Side-chain swaps in an antibody Fv against a ubiquitin-like domain

The target is a ubiquitin-like domain-containing protein from Mesangiospermae.

Target sequence: MKVTVVSRSGRELVKGGLELNDSASVADLQEAIYKRTKKFYPSRQRLTLPLPPGSKDRPIVLNYKKSLKDYCDGNSDNITVVFKDLGPQVSYARFFSGSTWVL

Starting Fv, numbered sequentially along each chain (H: marks heavy residues, L: light, and no prefix the target's): VH: EVQLQESGPSLVKPSQTLSLTCSVTGDSISNGAWSWIRKFPGNKLEYMGYIMQDGYTYYHPSLKSRISITRDTSKNQHYLQLSSVTTEDTATYYCANEDFDYWGEGTLVTVSA VL: DIVLTQSPATLSVTPGDSVSLSCRASQSVDKELHWYQQKSHESPRLLIKYASTRLSGIPSRFSGSGSGTDFTLSINSVETEDFGMYFCQQDLDYPYTFGGGTKLEIK

This is the structural model for those sequences.
């Protein structure tokens, strides 16, 4: 499946998007974003479904435990997600100094 | 309609902890990010930080050792604590929602001996 | 930190004039730049988000343009209620930062 990752202004965060397994989770997407950006580790990411321009609705936040297919419309093999940088996290500082940092 | 209101002491002595409450109506603080911003004398605005729906926080690096943002979802309130204040912390303090389209009225806090 | 420089610092105009307020970023903020109005004794009011998107309820005389480092807020035919402070703000990267403001005042 193809994932297009855009900023809140609509700019592609990851040029050309990402190709992931059809069974990939949101967590798998977060790792792929980190691998491609080298900056935005998973806990720094907030991923949402896009809203129509000017909408006042609350965007759906992607749950890291769910499959990406859970957020697709029924006949699509691709998805667009909106990225927000949550900024540096205290948990990330410990995480990056610990065993889960795989650079 | 979303409404935010700041409350707390208007006068704080140097070295004490500044403590403010943001009360929210018309939305749940369990959703999105909830921010604190301050405006210094001279019209300078500073983004202080936020608390996210899942409890993650962000703090401005210059405040990181002194700031705490917490929440009570059962009261629909979030809180600012700023320790070891000086006269340089005198400002009008605002709370705002994630999209910054709703702000509290602001509360002036003066730090003076 | 991303520095936002607003100019002019003060803009004195007569109601009915059209004006442009400048905001320049020290590095690209893409379109992650927002404009606020703050009148005396009021909280900031969001006018324009993402450089050019006017919020619901904001008069059509307000418009925003630009991307990258150079941004403009335009007010066609200034009305008496428009006098006050105007700030730009970026949220591309942390810390989020504000410009120093432009004061729009009556001549």
């Amino acid at each position: 499946m193809k994932v297009t990752v855009v900023s809140r202004s609509g700019r592609e965060l990851v040029k050309g998007g990402l190709e992931l397994n059809d069974s990939a989770s949101v967590a798998d997407l977060q790792e792929a974003i980190y691998k491609r950006t080298k900056k935005f580790y998973p806990s720094r990411q907030r991923l949402t479904l896009p809203l129509p321009p000017g909408s006042k609705d609350r965007p759906i936040v992607l749950n890291y435990k769910k499959s990406l297919k859970d957020y697709c419309d029924g006949n699509s093999d691709n998805i667009t997600v909106v990225f927000k940088d949550l900024g540096p996290q205290v948990s990330y500082a410990r995480f990056f100094s610990g065993s889960t940092w795989v650079l | 309609e979303v409404q935010l209101q700041e409350s707390g002491p208007s006068l704080v002595k140097p070295s004490q902890t500044l403590s403010l409450t943001c009360s929210v109506t018309g939305d749940s603080i369990s959703n999105g990010a909830w921010s604190w911003i301050r405006k210094f004398p001279g019209n300078k605005l500073e983004y202080m930080g936020y608390i996210m729906q899942d409890g993650y926080t962000y703090y401005h690096p210059s405040l990181k050792s002194r700031i705490s943002i917490t929440r009570d979802t059962s009261k629909n309130q979030h809180y600012l604590q700023l320790s070891s204040v000086t006269t340089e912390d005198t400002a009008t303090y605002y709370c705002a929602n994630e999209d910054f389209d709703y702000w509290g009225e602001g509360t002036l806090v003066t730090v003076s001996a | 930190d991303i520095v936002l420089t607003q100019s002019p610092a003060t803009l004195s105009v007569t109601p009915g004039d059209s004006v442009s307020l400048s905001c320049r970023a020290s590095q690209s903020v893409d379109k992650e730049l927002h404009w606020y109005q703050q009148k005396s004794h009021e909280s900031p009011r969001l006018l324009i988000k993402y450089a050019s998107t006017r919020l619901s309820g904001i008069p059509s005389r307000f418009s925003g343009s630009g991307s990258g480092t150079d941004f403009t807020l335009s007010i066609n035919s200034v009305e008496t209620e428009d006098f006050g402070m105007y700030f730009c703000q970026q949220d591309l990267d942390y810390p989020y930062t504000f410009g120093g403001g432009t004061k729009l005042e009556i001549k």

Every structure and outcome here is a computed prediction, with nothing measured at the bench.

The first variant makes two swaps, L:Y50W and L:L92I. L:Y50, in CDR-L2, lies against target R8 and S9, while L:L92 in CDR-L3 has no lasting contact. It comes out ahead in the prediction and becomes the current lead. L:W50 meets the same residues and L:I92 still has no regular partner, so the gain plausibly comes from the broader ring covering more of this target loop.

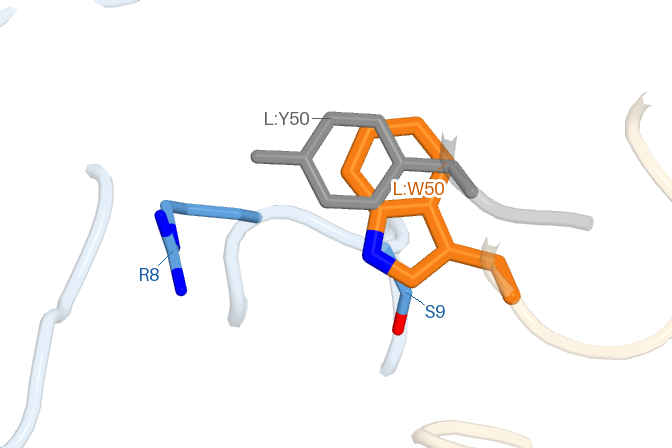
L:Y50W beside target R8 and S9, with the old side chain gray, the new one orange and target residues blue. Throughout, dashed lines are the polar contacts of just the one model drawn; the text follows the consensus of the predictions, so the two can differ.

Next come H:T57D and L:D93T. H:T57 in CDR-H2 grazes Q89, and L:D93 in CDR-L3 forms salt bridges with K39 and R44, despite sitting near the like-charged D85. The prediction puts this pair far behind. H:D57 gains a backbone hydrogen bond to Q89, but L:T93 only skims its neighbours, and L:Y94 loses its hydrogen bond to the D85 backbone. The lost charge pairing may outweigh any relief from repulsion.

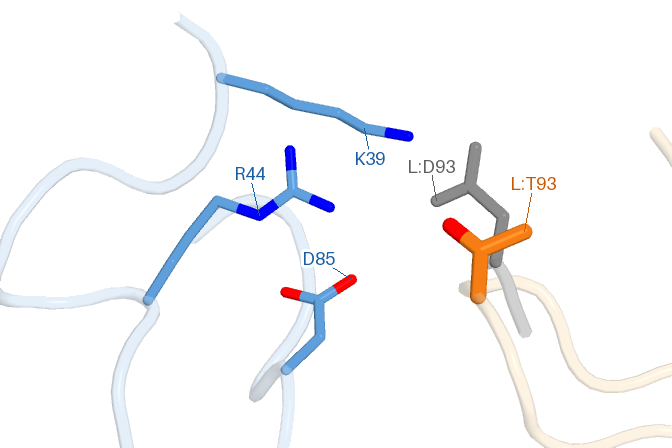
L:D93T with target K39, R44 and D85.

Another variant combines H:Y58L, H:E98D and H:D99L. H:Y58 rests on P88, while in CDR-H3, H:E98 pairs with R46 and K84 and H:D99 with R8. It falls far behind, and the prediction yields no reliable binding position. With no contacts to read, one can only suspect that shortening one acid and removing another weakens the hold on these basic residues, or that the lost ring matters.

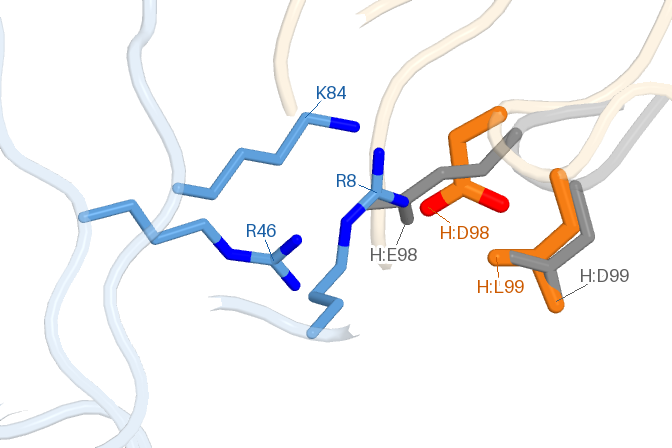
H:E98D and H:D99L laid onto the earlier design's pose, with target R8, R46 and K84.

H:N31S is tried with H:Y56R. H:N31 in CDR-H1 leans on R58, and H:Y56 in CDR-H2 only brushes S43, Q89 and Y92. This variant comes out ahead in the prediction, and both swaps carry forward. H:S31 keeps the R58 contact, while H:R56 hydrogen-bonds to the S43 backbone. Arginine's reach and hydrogen-bond donors suit an exposed carbonyl, which may explain the gain.

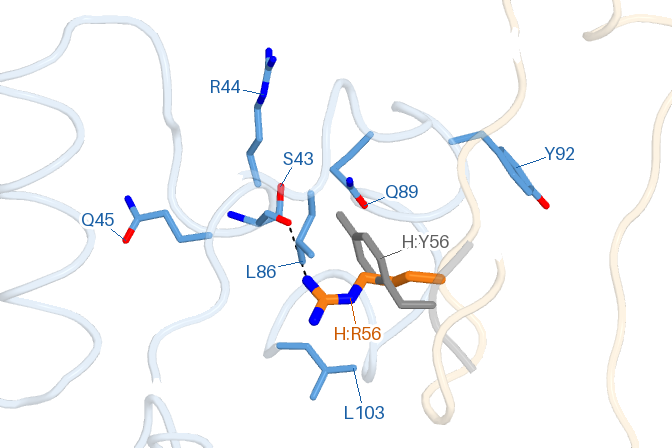
H:Y56R among target S43, R44, Q45, L86, Q89, Y92 and L103.

Three CDR-H2 swaps follow: H:Y50N, H:M52N and H:Q53F. H:Y50 hydrogen-bonds to the L86 backbone, H:M52 sits against R46 and L86, and H:Q53 has no consistent partner. In the prediction the trio lands far ahead and becomes the current lead. H:N50 gives up its contact, but H:N52 hydrogen-bonds to R46 while staying against L86, and H:F53 settles onto R46 and V61. H:R56 adds the Q45 backbone and L86, and the H:T57 backbone bonds to Q89, though H:E98 loses its K84 salt bridge. The loop seems to fit more closely as a whole, and no single swap can take the credit.

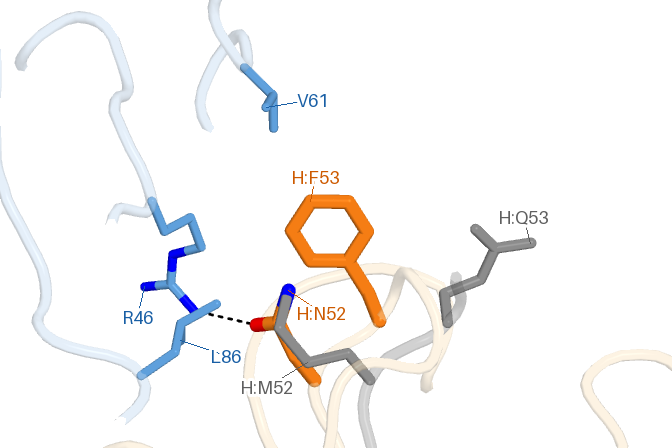
H:M52N and H:Q53F with target R46, V61 and L86.

The next variant carries H:N52G, H:T57Q and L:I92Q. H:N52 holds R46 and L86, H:T57 bonds to Q89 through its backbone, and L:I92 just reaches R11. It comes out far behind in the prediction, with no dependable placement on the target. Glycine offers no side chain to R46 and may loosen the loop, though the other swaps could contribute.

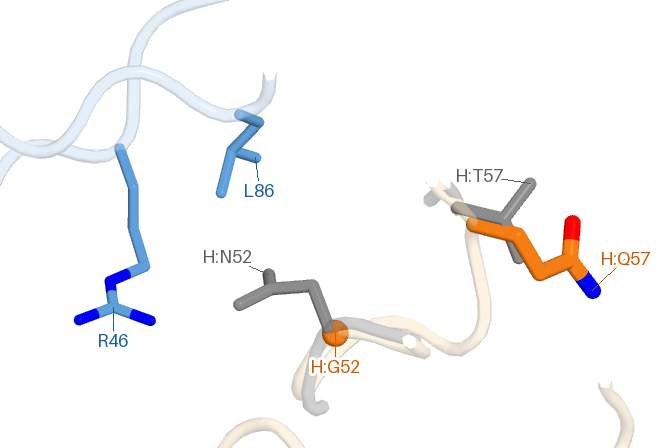
H:T57Q and H:N52G laid onto the earlier design's pose, with target R46 and L86.

H:S28P, H:S31M and L:Y96Q go in together. In CDR-H1, H:S28 hydrogen-bonds to R58 and H:S31 lies against it, while L:Y96 in CDR-L3 hydrogen-bonds to K84. The predicted result is far behind the current lead. H:P28 loses contact, H:M31 only grazes V61, and L:Q96 hardly reaches K84. The binder moves, breaking the H:N52 bond to R46 and the H:F53 contact with V61. Losing the hold on both R58 and K84 may be what lets it slide.

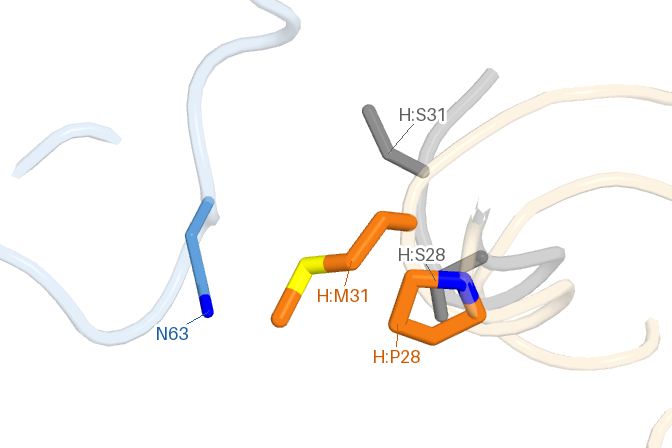
H:S31M and H:S28P near target N63, with the old binder laid onto the new pose.

H:N52M is then paired with L:D93S, replacing the asparagine on R46 and L86 and the aspartate that bridges to K39. This variant also ends far behind in the prediction, and no trustworthy complex emerges. Both polar links are given up. Methionine was accommodated at H:52 in earlier designs, so any harm from it probably depends on the remodelled loop around it.

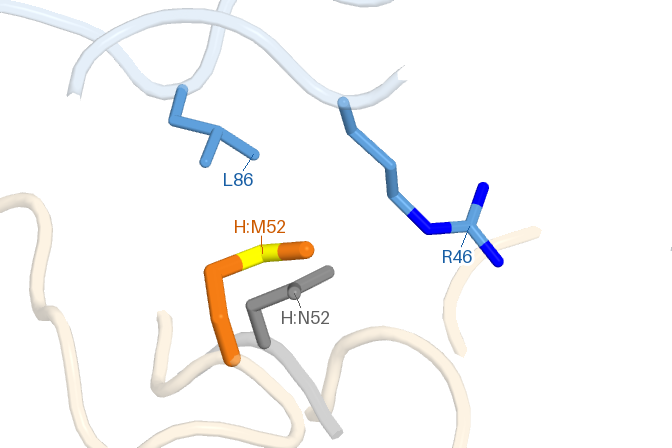
H:N52M with target R46 and L86.

L:D93S appears again, now with L:W50Y, which changes the ring covering R8 and S9. The prediction places the pair behind. L:Y50 keeps only S9, and L:S93 scarcely contacts K39, though L:E32 gains a hydrogen bond to S7. Either loss could account for the drop. Since L:D93S does less damage in this company, H:N52M probably contributed to the previous collapse.

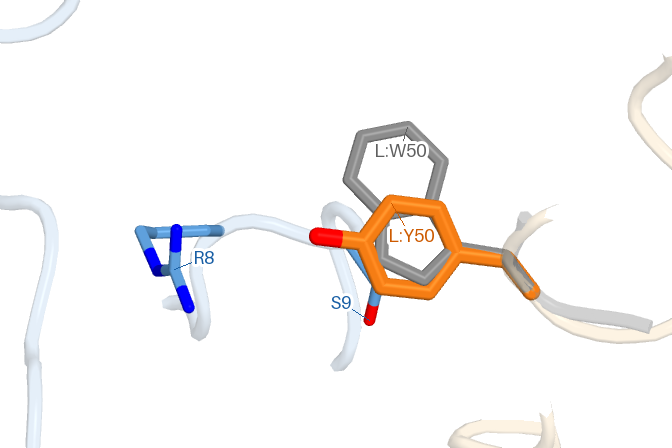
L:W50Y with target R8 and S9.

The following swaps are H:R56N and L:Y94F. H:R56 bonds to the S43 and Q45 backbones and lies along L86 and Q89. L:Y94, in CDR-L3, bonds to the D85 backbone and covers D85 through G87. Together they come out far behind in the prediction. H:N56 retains only Q89, and L:F94 keeps its packing, extending to P88, but has no hydroxyl to bond with. The binder repositions, gaining V90 contacts while H:N52 loses its bond to R46. The lost backbone bonds probably helped fix its orientation.

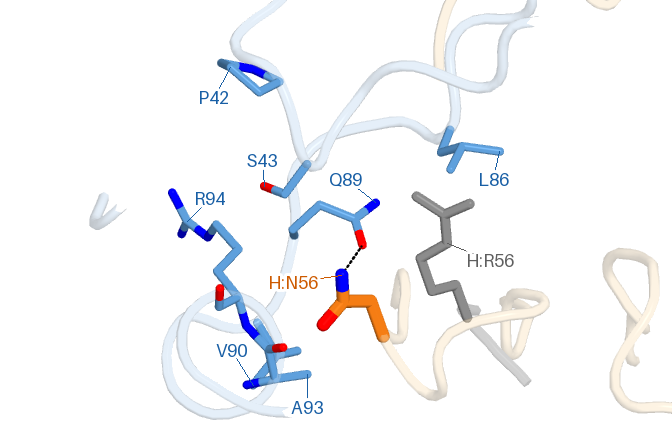
H:R56N among target P42, S43, L86, Q89, V90, A93 and R94.

H:S28N and L:I92L alter the serine bonded to R58 and the isoleucine at the edge of R11. The prediction leaves this variant about level, and the current lead stays. H:N28 only brushes R58, and L:L92 is as marginal as before. The H:S28 bond therefore looks dispensable, and the result fits the idea that tryptophan supplied the first variant's gain.

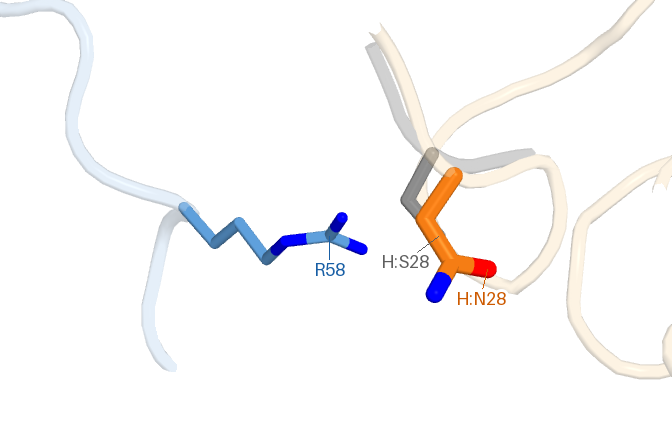
H:S28N with target R58.

Next, L:K31Q changes a CDR-L1 residue with no persistent contact, and L:I92E changes the one grazing R11. The predicted outcome is essentially a tie, so neither is kept. L:Q31 remains uninvolved, and L:E92 forms a salt bridge with R11 while L:E32 loses its own. R11 seems merely to trade one acidic partner for another.

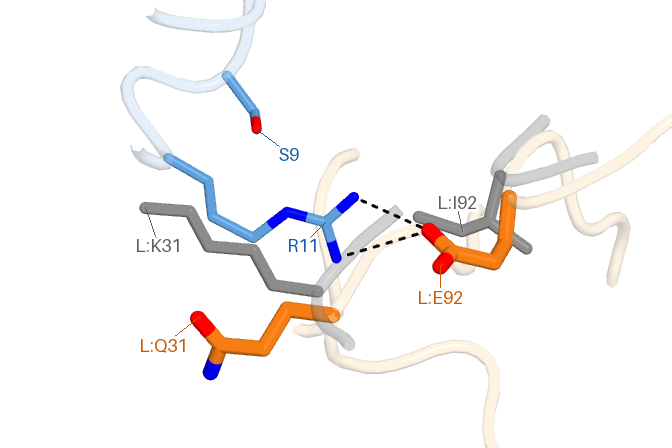
L:I92E and L:K31Q with target S9 and R11.

H:R56S is combined with L:D30E. H:R56 reaches the S43 and Q45 backbones, and L:D30 in CDR-L1 lies against R11 in a salt bridge. The variant trails far behind in the prediction. L:E30 preserves its contacts, but H:S56 reaches only Q89. The binder settles differently, with H:N52 bonding to the S43 backbone instead of R46 and H:F53 leaving V61. As with asparagine, a short side chain at H:56 seems unable to hold the loop in place.

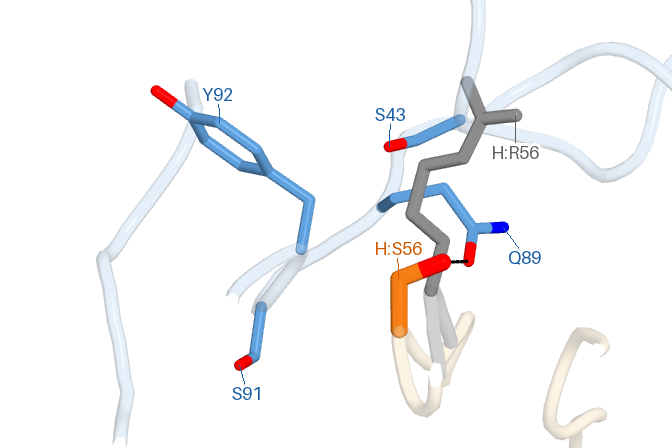
H:R56S with target S43, Q89, S91 and Y92, with the old binder laid onto the new pose.

H:S31N and L:D93F replace the serine against R58 and the aspartate paired with K39. This comes out behind in the prediction. H:N31 still rests on R58, while L:F93 makes only glancing contact with K39, and H:E98 regains its K84 salt bridge. The missing charge at L:93 is the likelier cause, since every variant without it falls behind.

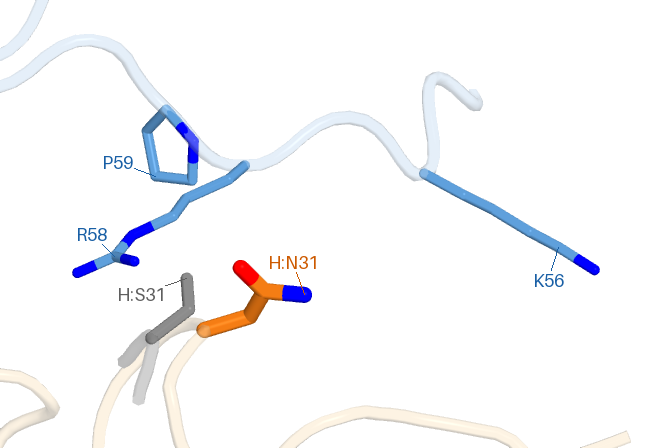
H:S31N with target K56, R58 and P59.

H:S28R, L:Y94L and L:Y96R change the serine bonded to R58, the tyrosine covering D85 through G87, and the tyrosine bonded to K84. The prediction has this variant behind. H:R28 hardly meets R58, L:L94 keeps only its packing with D85, and L:R96 puts a positive charge beside K84. Lost hydrogen bonds, reduced coverage and repulsion probably all play a part.

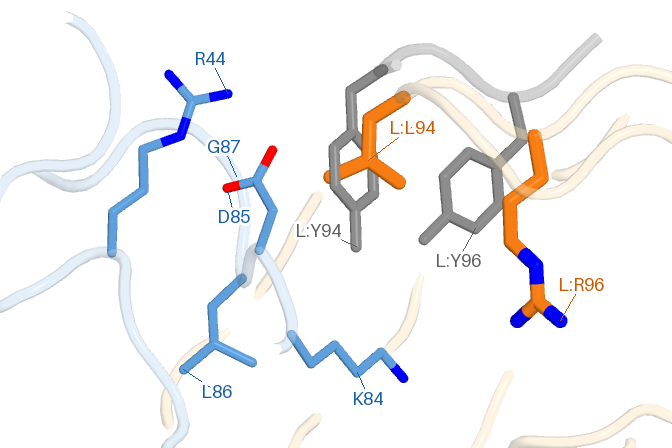
L:Y94L and L:Y96R with target R44, K84, D85, L86 and G87.

The best design overall is the fifth variant, carrying H:N31S, H:Y50N, H:M52N, H:Q53F, H:Y56R, L:Y50W and L:L92I. It comes out far ahead of the start, with a confidently predicted interface.

Final sequence: VH: EVQLQESGPSLVKPSQTLSLTCSVTGDSISSGAWSWIRKFPGNKLEYMGNINFDGRTYYHPSLKSRISITRDTSKNQHYLQLSSVTTEDTATYYCANEDFDYWGEGTLVTVSA VL: DIVLTQSPATLSVTPGDSVSLSCRASQSVDKELHWYQQKSHESPRLLIKWASTRLSGIPSRFSGSGSGTDFTLSINSVETEDFGMYFCQQDIDYPYTFGGGTKLEIK

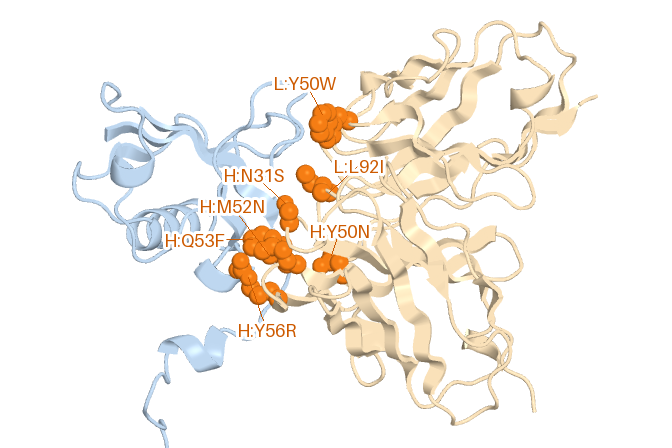
The whole final complex, with the target pale blue, the binder pale orange and side chains that differ from the start as orange spheres.

For this largely basic target surface, the predictions favor acids placed at its positive charges: H:E98 at R8 and R46, H:D99 at R8, L:D30 and L:E32 at R11, and L:D93 at K39, even with D85 nearby. They also favor a CDR-H2 with asparagine at H:52 to hydrogen-bond R46, phenylalanine at H:53 to cover R46 and V61, and a long donor, arginine, at H:56 to reach the S43 and Q45 backbones. Aromatics complete the modelled interface, with L:W50 over R8 and S9, H:Y58 on P88, and tyrosines at L:94 and L:96 that hydrogen-bond to the D85 backbone and K84.

Because the swaps came in groups, these preferences are inferences. The predictions argue against shortening H:56, replacing H:N52 in the remodelled loop, trimming or neutralizing the CDR-H3 acids, removing the charge at L:93, losing the CDR-L3 tyrosine hydroxyls, or placing a positive charge beside K84. H:28, L:31 and L:92 tolerate some changes, but an added acid near the already paired R11 brings no predicted gain.